# Editing an antibody Fv against a DUF4286 domain

A protein surface that mixes aromatic rings, charged groups and exposed backbone poses a chemical problem. A binder must cover the nonpolar parts closely, yet offer a partner to the polar groups it takes away from water. Here the target is a DUF4286 domain-containing protein from Methylomonas, possibly just one domain of it, and the binder is an antibody Fv. All structures and outcomes below are computed predictions of the interface, not measurements.

Target sequence: MKPLEPKIYILKVFFKQSDFLQVKRLCSDLGIMPENTNEIGEDDWGHRGYLELWFQEVTDKSITLHIQKQRNKTAKKYMENLQQFFDDLYSLEYVEYLVYLD

Starting design: VH: EVQLLESGGGLVQPGGSLRLSCAASGFTFSSYLMSWVRQAPGKGLEWVSAIKAGSSSTYYADSVKGRFTISRDNSKNTLYLQMNSLRAEDTAVYYCAKGKGARGILDFWGQGTLVTVSS VL: DIQMTQSPSSLSASVGDRVTITCRASQSIFFFLNWYQQKPGKAPKLLIYAADSLESGVPSRFSGSGSGTDFTLTISSLQPEDFATYYCQQDLQTTLTFGQGTKVEIK

Predicted structure:
Amino acid sequence: MKPLEPKIYILKVFFKQSDFLQVKRLCSDLGIMPENTNEIGEDDWGHRGYLELWFQEVTDKSITLHIQKQRNKTAKKYMENLQQFFDDLYSLEYVEYLVYLD
Amino acid sequence: EVQLLESGGGLVQPGGSLRLSCAASGFTFSSYLMSWVRQAPGKGLEWVSAIKAGSSSTYYADSVKGRFTISRDNSKNTLYLQMNSLRAEDTAVYYCAKGKGARGILDFWGQGTLVTVSS
Amino acid sequence: DIQMTQSPSSLSASVGDRVTITCRASQSIFFFLNWYQQKPGKAPKLLIYAADSLESGVPSRFSGSGSGTDFTLTISSLQPEDFATYYCQQDLQTTLTFGQGTKVEIK
């Protein structure tokens, strides 16, 4: 049995106690290209490779990411891009832990 | 060729201390997550601890928090586990394991070192 | 902590049989699920990572499937060298957890 469509992944990223602009720093460090070039924050979109990312529930300690496949891109490439994205995310020293959301 | 070699195991009394070492070669040690996993005789695998490449982010199983300390010396390509206040239930083979990258996908394991805690 | 529960705890099968082992996570772990094989007296060996990705050098008779909370390791045609204990393990959190293991015995 194989999934017919790639799943949307929703996770909450928690940061160590630091006083930075977390969405902008995260985008810069993870190579996420914002759709809005002025400022990126809550309810903004970005992309990386085959991934579309939506930033929601932004607080001083956490960010909720919604990750989905770009339209007309293959599920295989999406999953490959996801694995690399998570490896990069886990490499960030200022990220403390992740929580999966439904 | 990736190699991981654990050492420092042995027999110790309850309440005692041991320091385990894991010598690494064949990969860029400083770029990978490293972990300790133990296995009591006849039992399953139990994760013990992990340390990110940056050396400042350490993680522990609840069963060892406050008693065990993971560390790494990237200049010596060596992972350590300091075990204090040892208990009989800490008796196990301790494996050193390498992450595939920054995540806990443990793609290479050493052969283990036996720690026996007995009165 | 994310708890991993394997089923069955042990099984016996004949060479050539299709063997299926299941793993359930206490919460969704996406595809952050790895499978390991351990033979008596040996260190564990990674078989499958990211739920369905086969590690280099692992025979194609091994496959993984699932996402979310329910995962399956399948051996399509059991061989004598597959006598071992198999573990699932989540890596969504860096506080890793293993299933309790499934011992596969060949009749």
């Amino acid at each position: 049995m194989k999934p017919l469509e790639p799943k949307i992944y929703i996770l909450k990223v928690f940061f160590k106690q630091s006083d930075f602009l977390q969405v902008k720093r995260l985008c810069s460090d993870l190579g996420i290209m914002p759709e809005n070039t002025n400022e990126i924050g809550e309810d903004d979109w970005g992309h990386r490779g085959y991934l579309e990312l939506w930033f929601q529930e932004v607080t001083d300690k956490s960010i909720t990411l919604h990750i989905q496949k770009q339209r007309n891109k293959t599920a295989k490439k999406y999953m490959e891009n996801l694995q690399q994205f998570f490896d990069d995310l886990y490499s960030l020293e200022y990220v403390e832990y992740l929580v999966y959301l439904d | 060729e990736v190699q991981l070699l654990e050492s420092g195991g042995g027999l110790v009394q309850p309440g005692g201390s041991l320091r385990l070492s894991c010598a690494a070669s064949g990969f860029t040690f400083s770029s990978y997550l490293m972990s300790w996993v133990r296995q009591a005789p006849g039992k399953g695998l139990e994760w013990v601890s992990a340390i990110k490449a940056g050396s400042s982010s350490t993680y522990y199983a609840d069963s060892v928090k406050g008693r065990f300390t993971i560390s790494r010396d990237n200049s010596k390509n060596t992972l350590y586990l300091q075990m204090n206040s040892l208990r009989a239930e800490d008796t196990a083979v301790y494996y050193c394991a390498k992450g595939k990258g920054a995540r806990g996908i443990l793609d290479f394991w050493g052969q283990g070192t036996l720690v026996t805690v007995s009165s | 902590d994310i708890q991993m529960t394997q089923s069955p705890s042990s099984l016996s099968a004949s060479v050539g049989d299709r063997v299926t082992i299941t793993c359930r996570a206490s919460q969704s772990i996406f595809f952050f699920l790895n499978w390991y094989q351990q033979k008596p007296g040996k260190a564990p060996k990674l078989l499958i990572y990211a739920a369905d990705s086969l590690e280099s050098g692992v025979p194609s008779r091994f496959s993984g499937s699932g996402s979310g909370t329910d995962f399956t390791l399948t051996i399509s045609s059991l061989q004598p060298e597959d006598f071992a204990t198999y573990y699932c393990q989540q890596d969504l959190q860096t506080t890793l957890t293993f299933g309790q293991g499934t011992k596969v015995e060949i009749k």

Numbering is sequential along each chain and follows no antibody scheme. At the start, heavy-chain CDR-H2 hydrogen bonds around the target loop carrying E93, and CDR-H3 lies against the helix carrying D87 and Y90. Light-chain CDR-L1 covers that helix and the strand residues Y9 and Y100, while CDR-L3 also reaches Y90. Each round is compared with the baseline, the best design so far.

## Round 1: light-chain S to I at position 28

This edit is predicted to be strongly deleterious and is dropped. In CDR-L1, light-chain S28 rests against target Y100, but the variant cannot be placed reliably on the target. Isoleucine would ordinarily suit an aromatic neighbor, so the contacts do not explain the result.

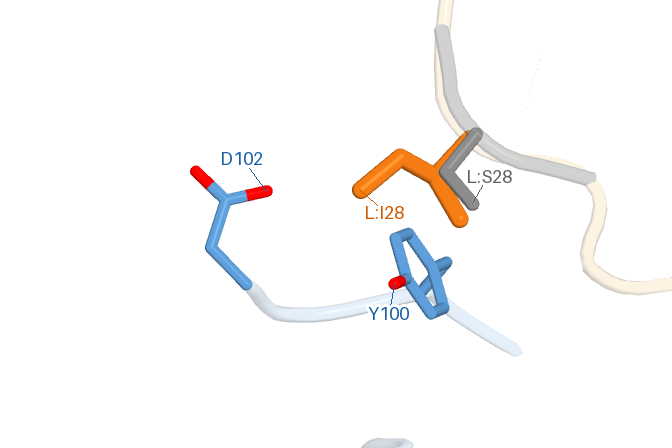
Light-chain S to I at position 28, overlaid on the baseline pose near target Y100 and D102, with the old side chain gray, the new one orange and target residues blue. Here and below, any dashes link polar atoms that lie close in one sampled model; the text goes by what most predictions agree on, which may be fewer bonds.

## Round 2: light-chain T to F at position 94

The calculation favors this edit, which enters the baseline. Threonine in CDR-L3 only grazes target Y90, whereas phenylalanine packs against Y90 and E96. Heavy-chain Y59 gains a hydrogen bond to the E96 backbone, while those from heavy-chain K52 to the Y90 backbone and from light-chain S67 to target K7 disappear. The larger nonpolar side chain probably covers surface that threonine leaves open.

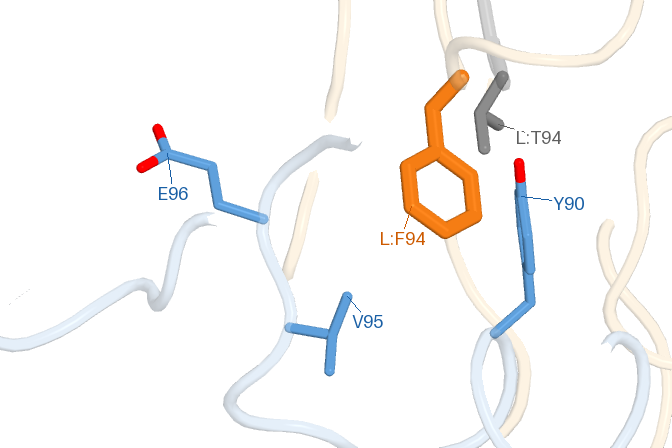
Light-chain T to F at position 94, with target Y90, V95 and E96.

## Round 3: heavy-chain S to G at position 55, light-chain T to P at position 95

Together these edits are predicted to destabilize the complex severely, so the baseline stands. Heavy-chain S55 only brushes target E93, light-chain T95 has no consistent contact, and the variant has no dependable binding pose. Glycine loosens a backbone and proline constrains it, so either could reshape its loop.

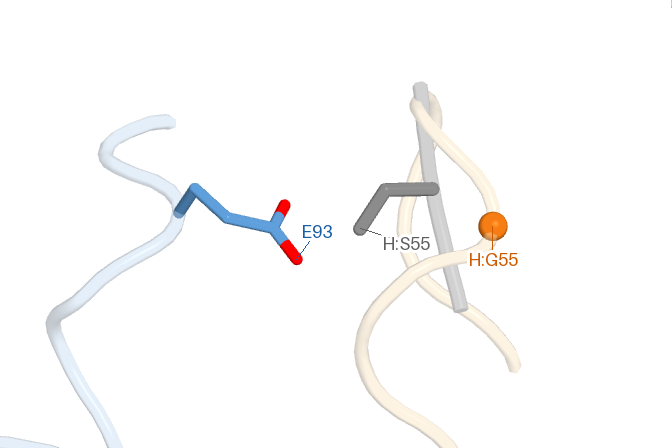
Heavy-chain S to G at position 55, overlaid on the baseline pose near target E93.

## Round 4: heavy-chain A to Q at position 53, light-chain D to S at position 52

The pair is predicted to be beneficial, and both edits carry forward. Heavy-chain Q53 just reaches target S91 and E93, where alanine made no lasting contact. Light-chain position 52, in CDR-L2, stays off the target.

Heavy-chain R103 gains a salt bridge with target D87 but leaves F86, heavy-chain A102 loses its backbone hydrogen bond to D87, and heavy-chain S56 gains a bond to target K16. The benefit may be indirect, and neither edit can be credited alone.

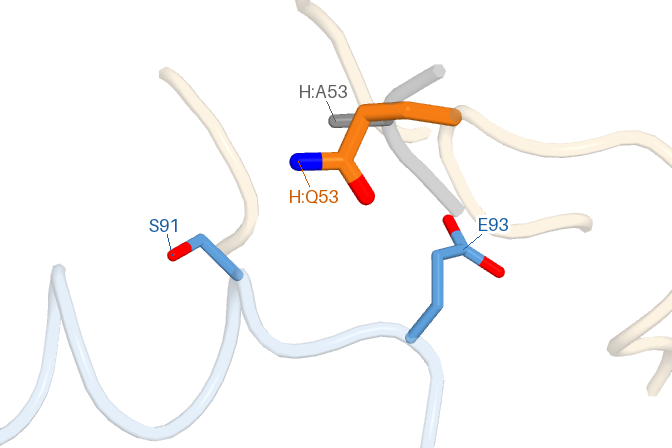
Heavy-chain A to Q at position 53, with target S91 and E93.

## Round 5: heavy-chain G to K at position 54, light-chain L to Q at position 92

These edits are predicted to be neutral and are not kept. Heavy-chain K54 preserves the backbone hydrogen bond to target E93 and adds packing against it. Light-chain Q92 preserves the backbone bond to target Y90 but gives up leucine's contact with Y100. Heavy-chain S56 also loses its new bond to target K16. Gains and losses may simply cancel.

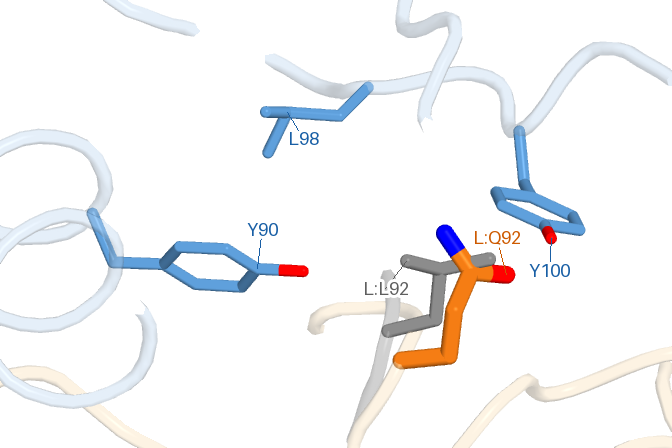
Light-chain L to Q at position 92, with target Y90, L98 and Y100.

## Round 6: heavy-chain S to A at position 55, light-chain S to I at position 28

This combination is predicted to stabilize the complex and becomes the baseline. Light-chain I28 lies against target Y100, as serine did, and heavy-chain A55 skims E93. Nearby, heavy-chain Q53 now hydrogen bonds to the target S91 backbone and to E93, also packing against E93, although heavy-chain S56 loses a bond to K16.

The same isoleucine was strongly disfavored in round 1, so its effect may depend on the surrounding sequence. The pair does not reveal which edit helps.

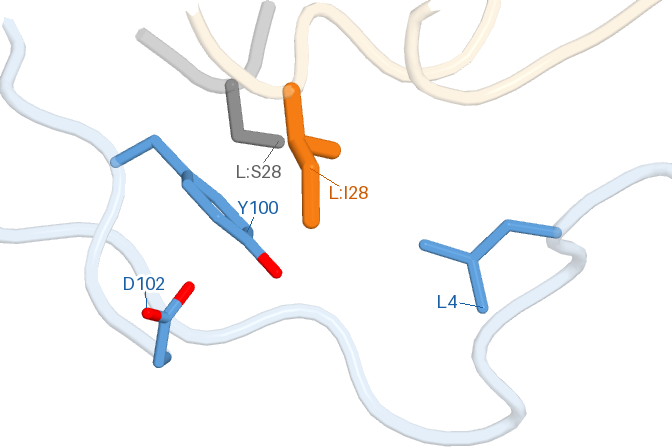
Light-chain S to I at position 28, with target L4, Y100 and D102.

## Round 7: heavy-chain K to Y at position 52, light-chain I to W at position 28

The calculation strongly disfavors these edits, and both are discarded. In the baseline, heavy-chain K52 hydrogen bonds to the backbone of target Y90, L92 and V95, while light-chain I28 touches Y100. No trustworthy pose emerges for the variant. Lysine's ammonium group can serve several carbonyls at once, which tyrosine cannot, but the bulky tryptophan could also be responsible.

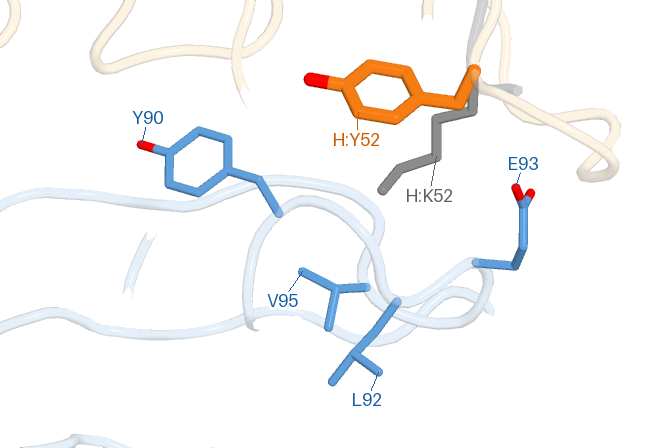
Heavy-chain K to Y at position 52, overlaid on the baseline pose near target Y90, L92, E93 and V95.

## Round 8: light-chain L to D at position 92, light-chain F to Y at position 94

A large destabilization is predicted, and the baseline is unchanged. Light-chain D92 touches target Y100 but lacks leucine's backbone hydrogen bond to Y90. Light-chain Y94 stays on Y90 and loses E96. Heavy-chain Q53 loses its hold on target S91 and E93, while heavy-chain S57 gains a bond to K16. Both edits add polarity beside aromatic rings, where shedding water may cost more than it returns.

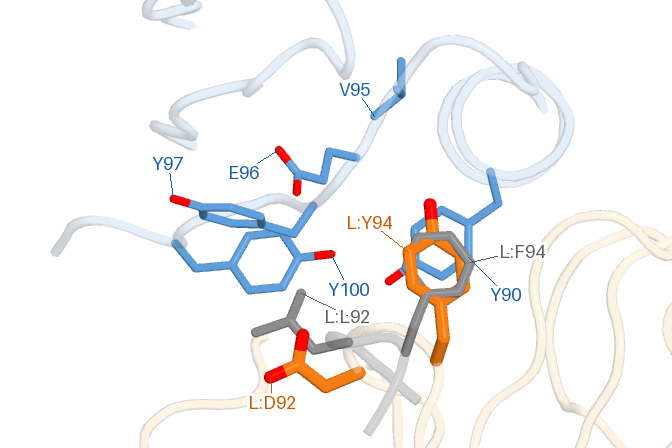
Light-chain L to D at position 92 and F to Y at position 94, with target Y90, E96 and Y100.

## Round 9: heavy-chain A to S at position 102, heavy-chain R to W at position 103

These CDR-H3 edits are predicted to be highly deleterious and are set aside. Heavy-chain A102 packs against target Y90 and S91, and heavy-chain R103 lies along Y90 while forming a salt bridge with D87. The variant's placement is uncertain. Tryptophan cannot supply that charge pairing, and serine adds a hydroxyl to a close contact, so either may contribute.

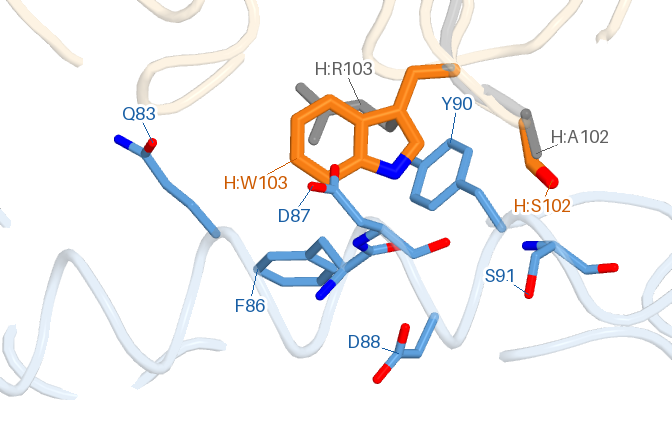
Heavy-chain A to S at position 102 and R to W at position 103, overlaid on the baseline pose near target D87, Y90 and S91.

## Round 10: light-chain F to V at position 31, light-chain F to M at position 94

The pair is heavily disfavored by the calculation and is not retained. Light-chain F31 spans target Y9, M79, L82, Q83 and F86, bridging strand and helix, and light-chain F94 covers Y90 and E96. Without these rings, the model finds no reliable arrangement. The replacements are still hydrophobic, which suggests that size and shape matter at one or both positions.

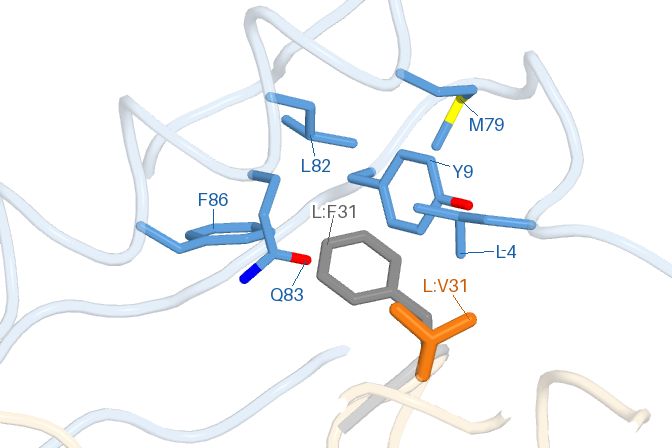
Light-chain F to V at position 31, with target Y9, M79, L82, Q83 and F86.

## Round 11: light-chain I to V at position 28

The predicted effect is neutral, so isoleucine stays. Valine packs against target Y100 just as isoleucine does. In this background, the extra carbon of isoleucine appears to add little.

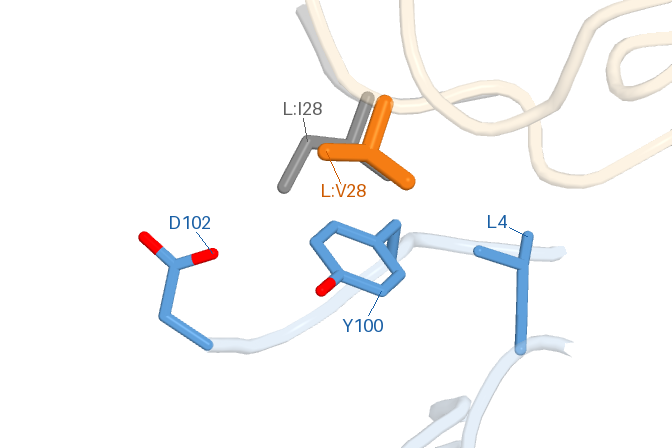
Light-chain I to V at position 28, with target L4, Y100 and D102.

## Round 12: heavy-chain A to I at position 102

This edit is predicted to destabilize the complex greatly and is rejected. Alanine's methyl group sits against target Y90 and S91, and with isoleucine no credible pose is found. Because the edit comes alone, the loss belongs to this position. There is probably too little room against the helix for a branched side chain.

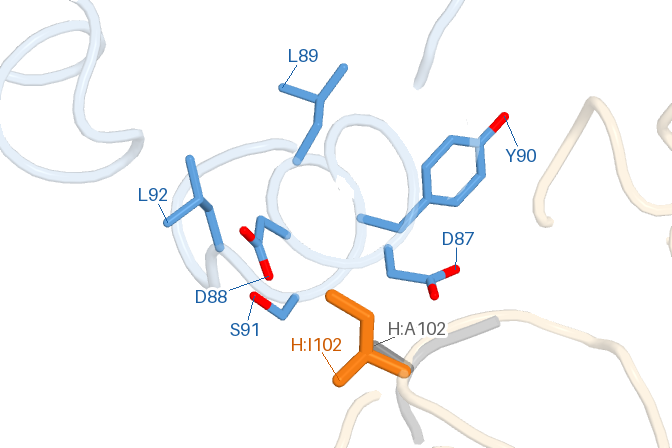
Heavy-chain A to I at position 102, overlaid on the baseline pose near target D87, Y90 and S91.

## Round 13: heavy-chain S to P at position 57, light-chain F to L at position 32

The calculation disfavors this pair, leaving the baseline in place. Heavy-chain P57 packs against target K16 and E96, which serine only grazes. However, heavy-chain S56 loses backbone hydrogen bonds to K16 and E93 while gaining a different bond to K16, and heavy-chain K52 stops packing against E93. Light-chain L32 keeps target F86 but loses the contact that phenylalanine makes with Y90. A disturbed CDR-H2 or reduced aromatic cover could account for the decline.

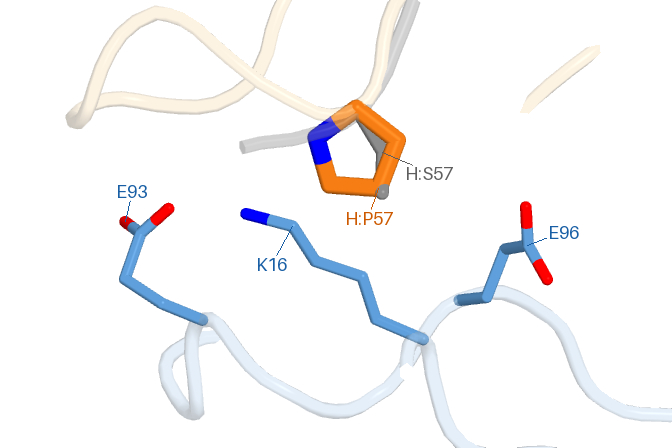
Heavy-chain S to P at position 57, with target K16, E93 and E96.

## Round 14: heavy-chain G to S at position 54, light-chain D to R at position 91

These edits are predicted to be severely deleterious, and neither is kept. Heavy-chain G54 bonds to target E93 through its backbone, light-chain D91 scarcely meets Y90, and the variant has no well-defined pose. Position 54 accepts lysine in round 5, so suspicion leans toward the bulkier, charge-reversed residue in CDR-L3, though this is not tested alone.

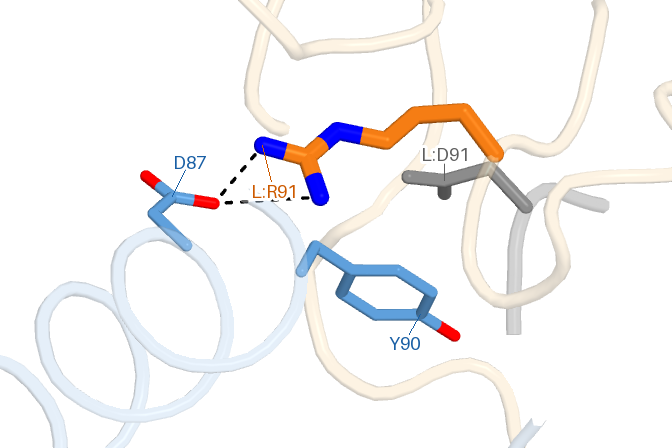
Light-chain D to R at position 91, with target D87 and Y90.

## Round 15: heavy-chain G to R at position 54, light-chain L to I at position 92

The two edits are predicted to be beneficial and join the baseline. Heavy-chain R54 keeps the backbone hydrogen bond to target E93 and adds packing against it, as heavy-chain Q53 lets go of E93. Light-chain I92 keeps the backbone bond to target Y90 and packs against Y100.

Round 5 also puts a positive residue beside E93, but with a polar glutamine near Y100. Nonpolar contact with that ring may make the difference, or arginine may suit the site better than lysine.

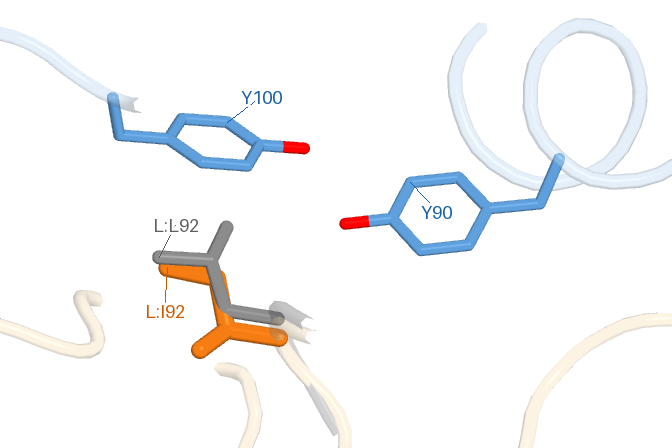
Light-chain L to I at position 92, with target Y90 and Y100.

## Round 16: heavy-chain S to A at position 57, heavy-chain A to I at position 102

A severe destabilization is predicted, so both edits are dropped. Heavy-chain S57 lightly touches target K16, E93 and E96, and heavy-chain A102 sits against Y90 and S91. The variant cannot be positioned with confidence. Isoleucine alone has this effect in round 12, so it is the likely cause, and we learn little about position 57.

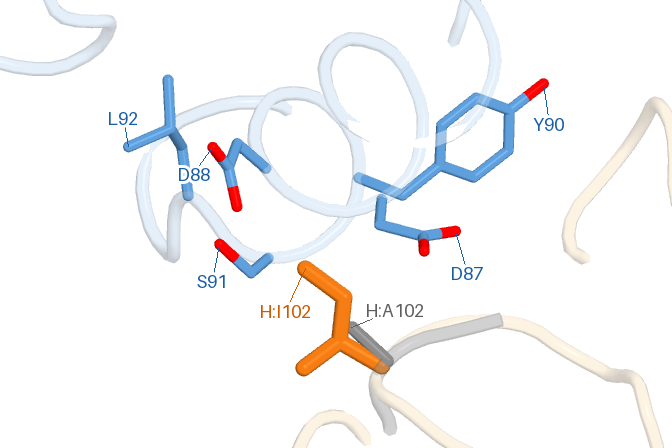
Heavy-chain A to I at position 102, overlaid on the baseline pose near target D87, Y90 and S91.

## Round 17: heavy-chain K to S at position 52, heavy-chain R to Y at position 103

This pair is strongly disfavored by the calculation and is not adopted. It removes both the lysine that bonds to the backbone of target Y90, L92 and V95 and the arginine that pairs with D87, and no convincing pose remains. As in rounds 7 and 9, lost positive charge is a plausible cause, but neither position is ever edited alone.

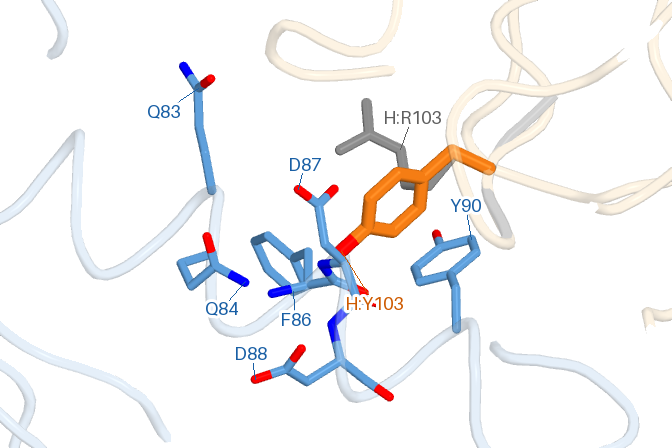
Heavy-chain R to Y at position 103, overlaid on the baseline pose near target F86, D87 and Y90.

## The resulting design

The best design is the baseline from round 15. It carries heavy-chain Q53, R54 and A55 and light-chain I28, S52, I92 and F94. It is predicted to be far more favorable than the start, with a confidently modelled interface.

Final design: VH: EVQLLESGGGLVQPGGSLRLSCAASGFTFSSYLMSWVRQAPGKGLEWVSAIKQRASSTYYADSVKGRFTISRDNSKNTLYLQMNSLRAEDTAVYYCAKGKGARGILDFWGQGTLVTVSS VL: DIQMTQSPSSLSASVGDRVTITCRASQIIFFFLNWYQQKPGKAPKLLIYAASSLESGVPSRFSGSGSGTDFTLTISSLQPEDFATYYCQQDIQFTLTFGQGTKVEIK

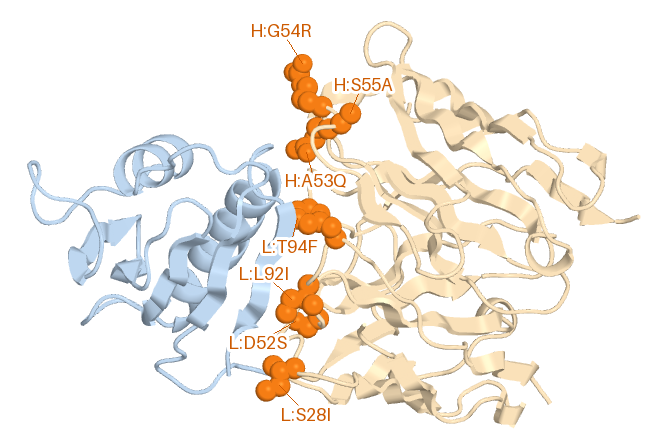
The final complex, with the target pale blue, the binder pale orange and side chains that differ from the start as orange spheres.

## What this target wants from a binder

The predictions favor aromatic and nonpolar cover over target Y9, F86, Y90 and Y100. Light-chain F30, F31 and F32 provide much of it, with I92 against Y100 and F94 against Y90. Phenylalanine at position 94 is the one gain shown by an edit made alone. Light-chain position 28 accepts isoleucine or valine in the later background.

Along the polar edge, the predictions favor positive side chains and hydrogen bond donors: heavy-chain K52 for the backbone of target Y90, L92 and V95, R103 for D87, and R54 and S56 beside E93. Heavy-chain Q53 and Y59 add bonds to the target backbone at S91 and E96. Heavy-chain position 102 is best kept as a small alanine.

The clearest thing to avoid is bulk at heavy-chain position 102. With less certainty, because the edits come in pairs, the predictions also disfavor replacing heavy-chain K52 or R103, shrinking the light-chain phenylalanines, placing new charges at light-chain positions 91 or 92, and putting proline at heavy-chain position 57 or light-chain position 95.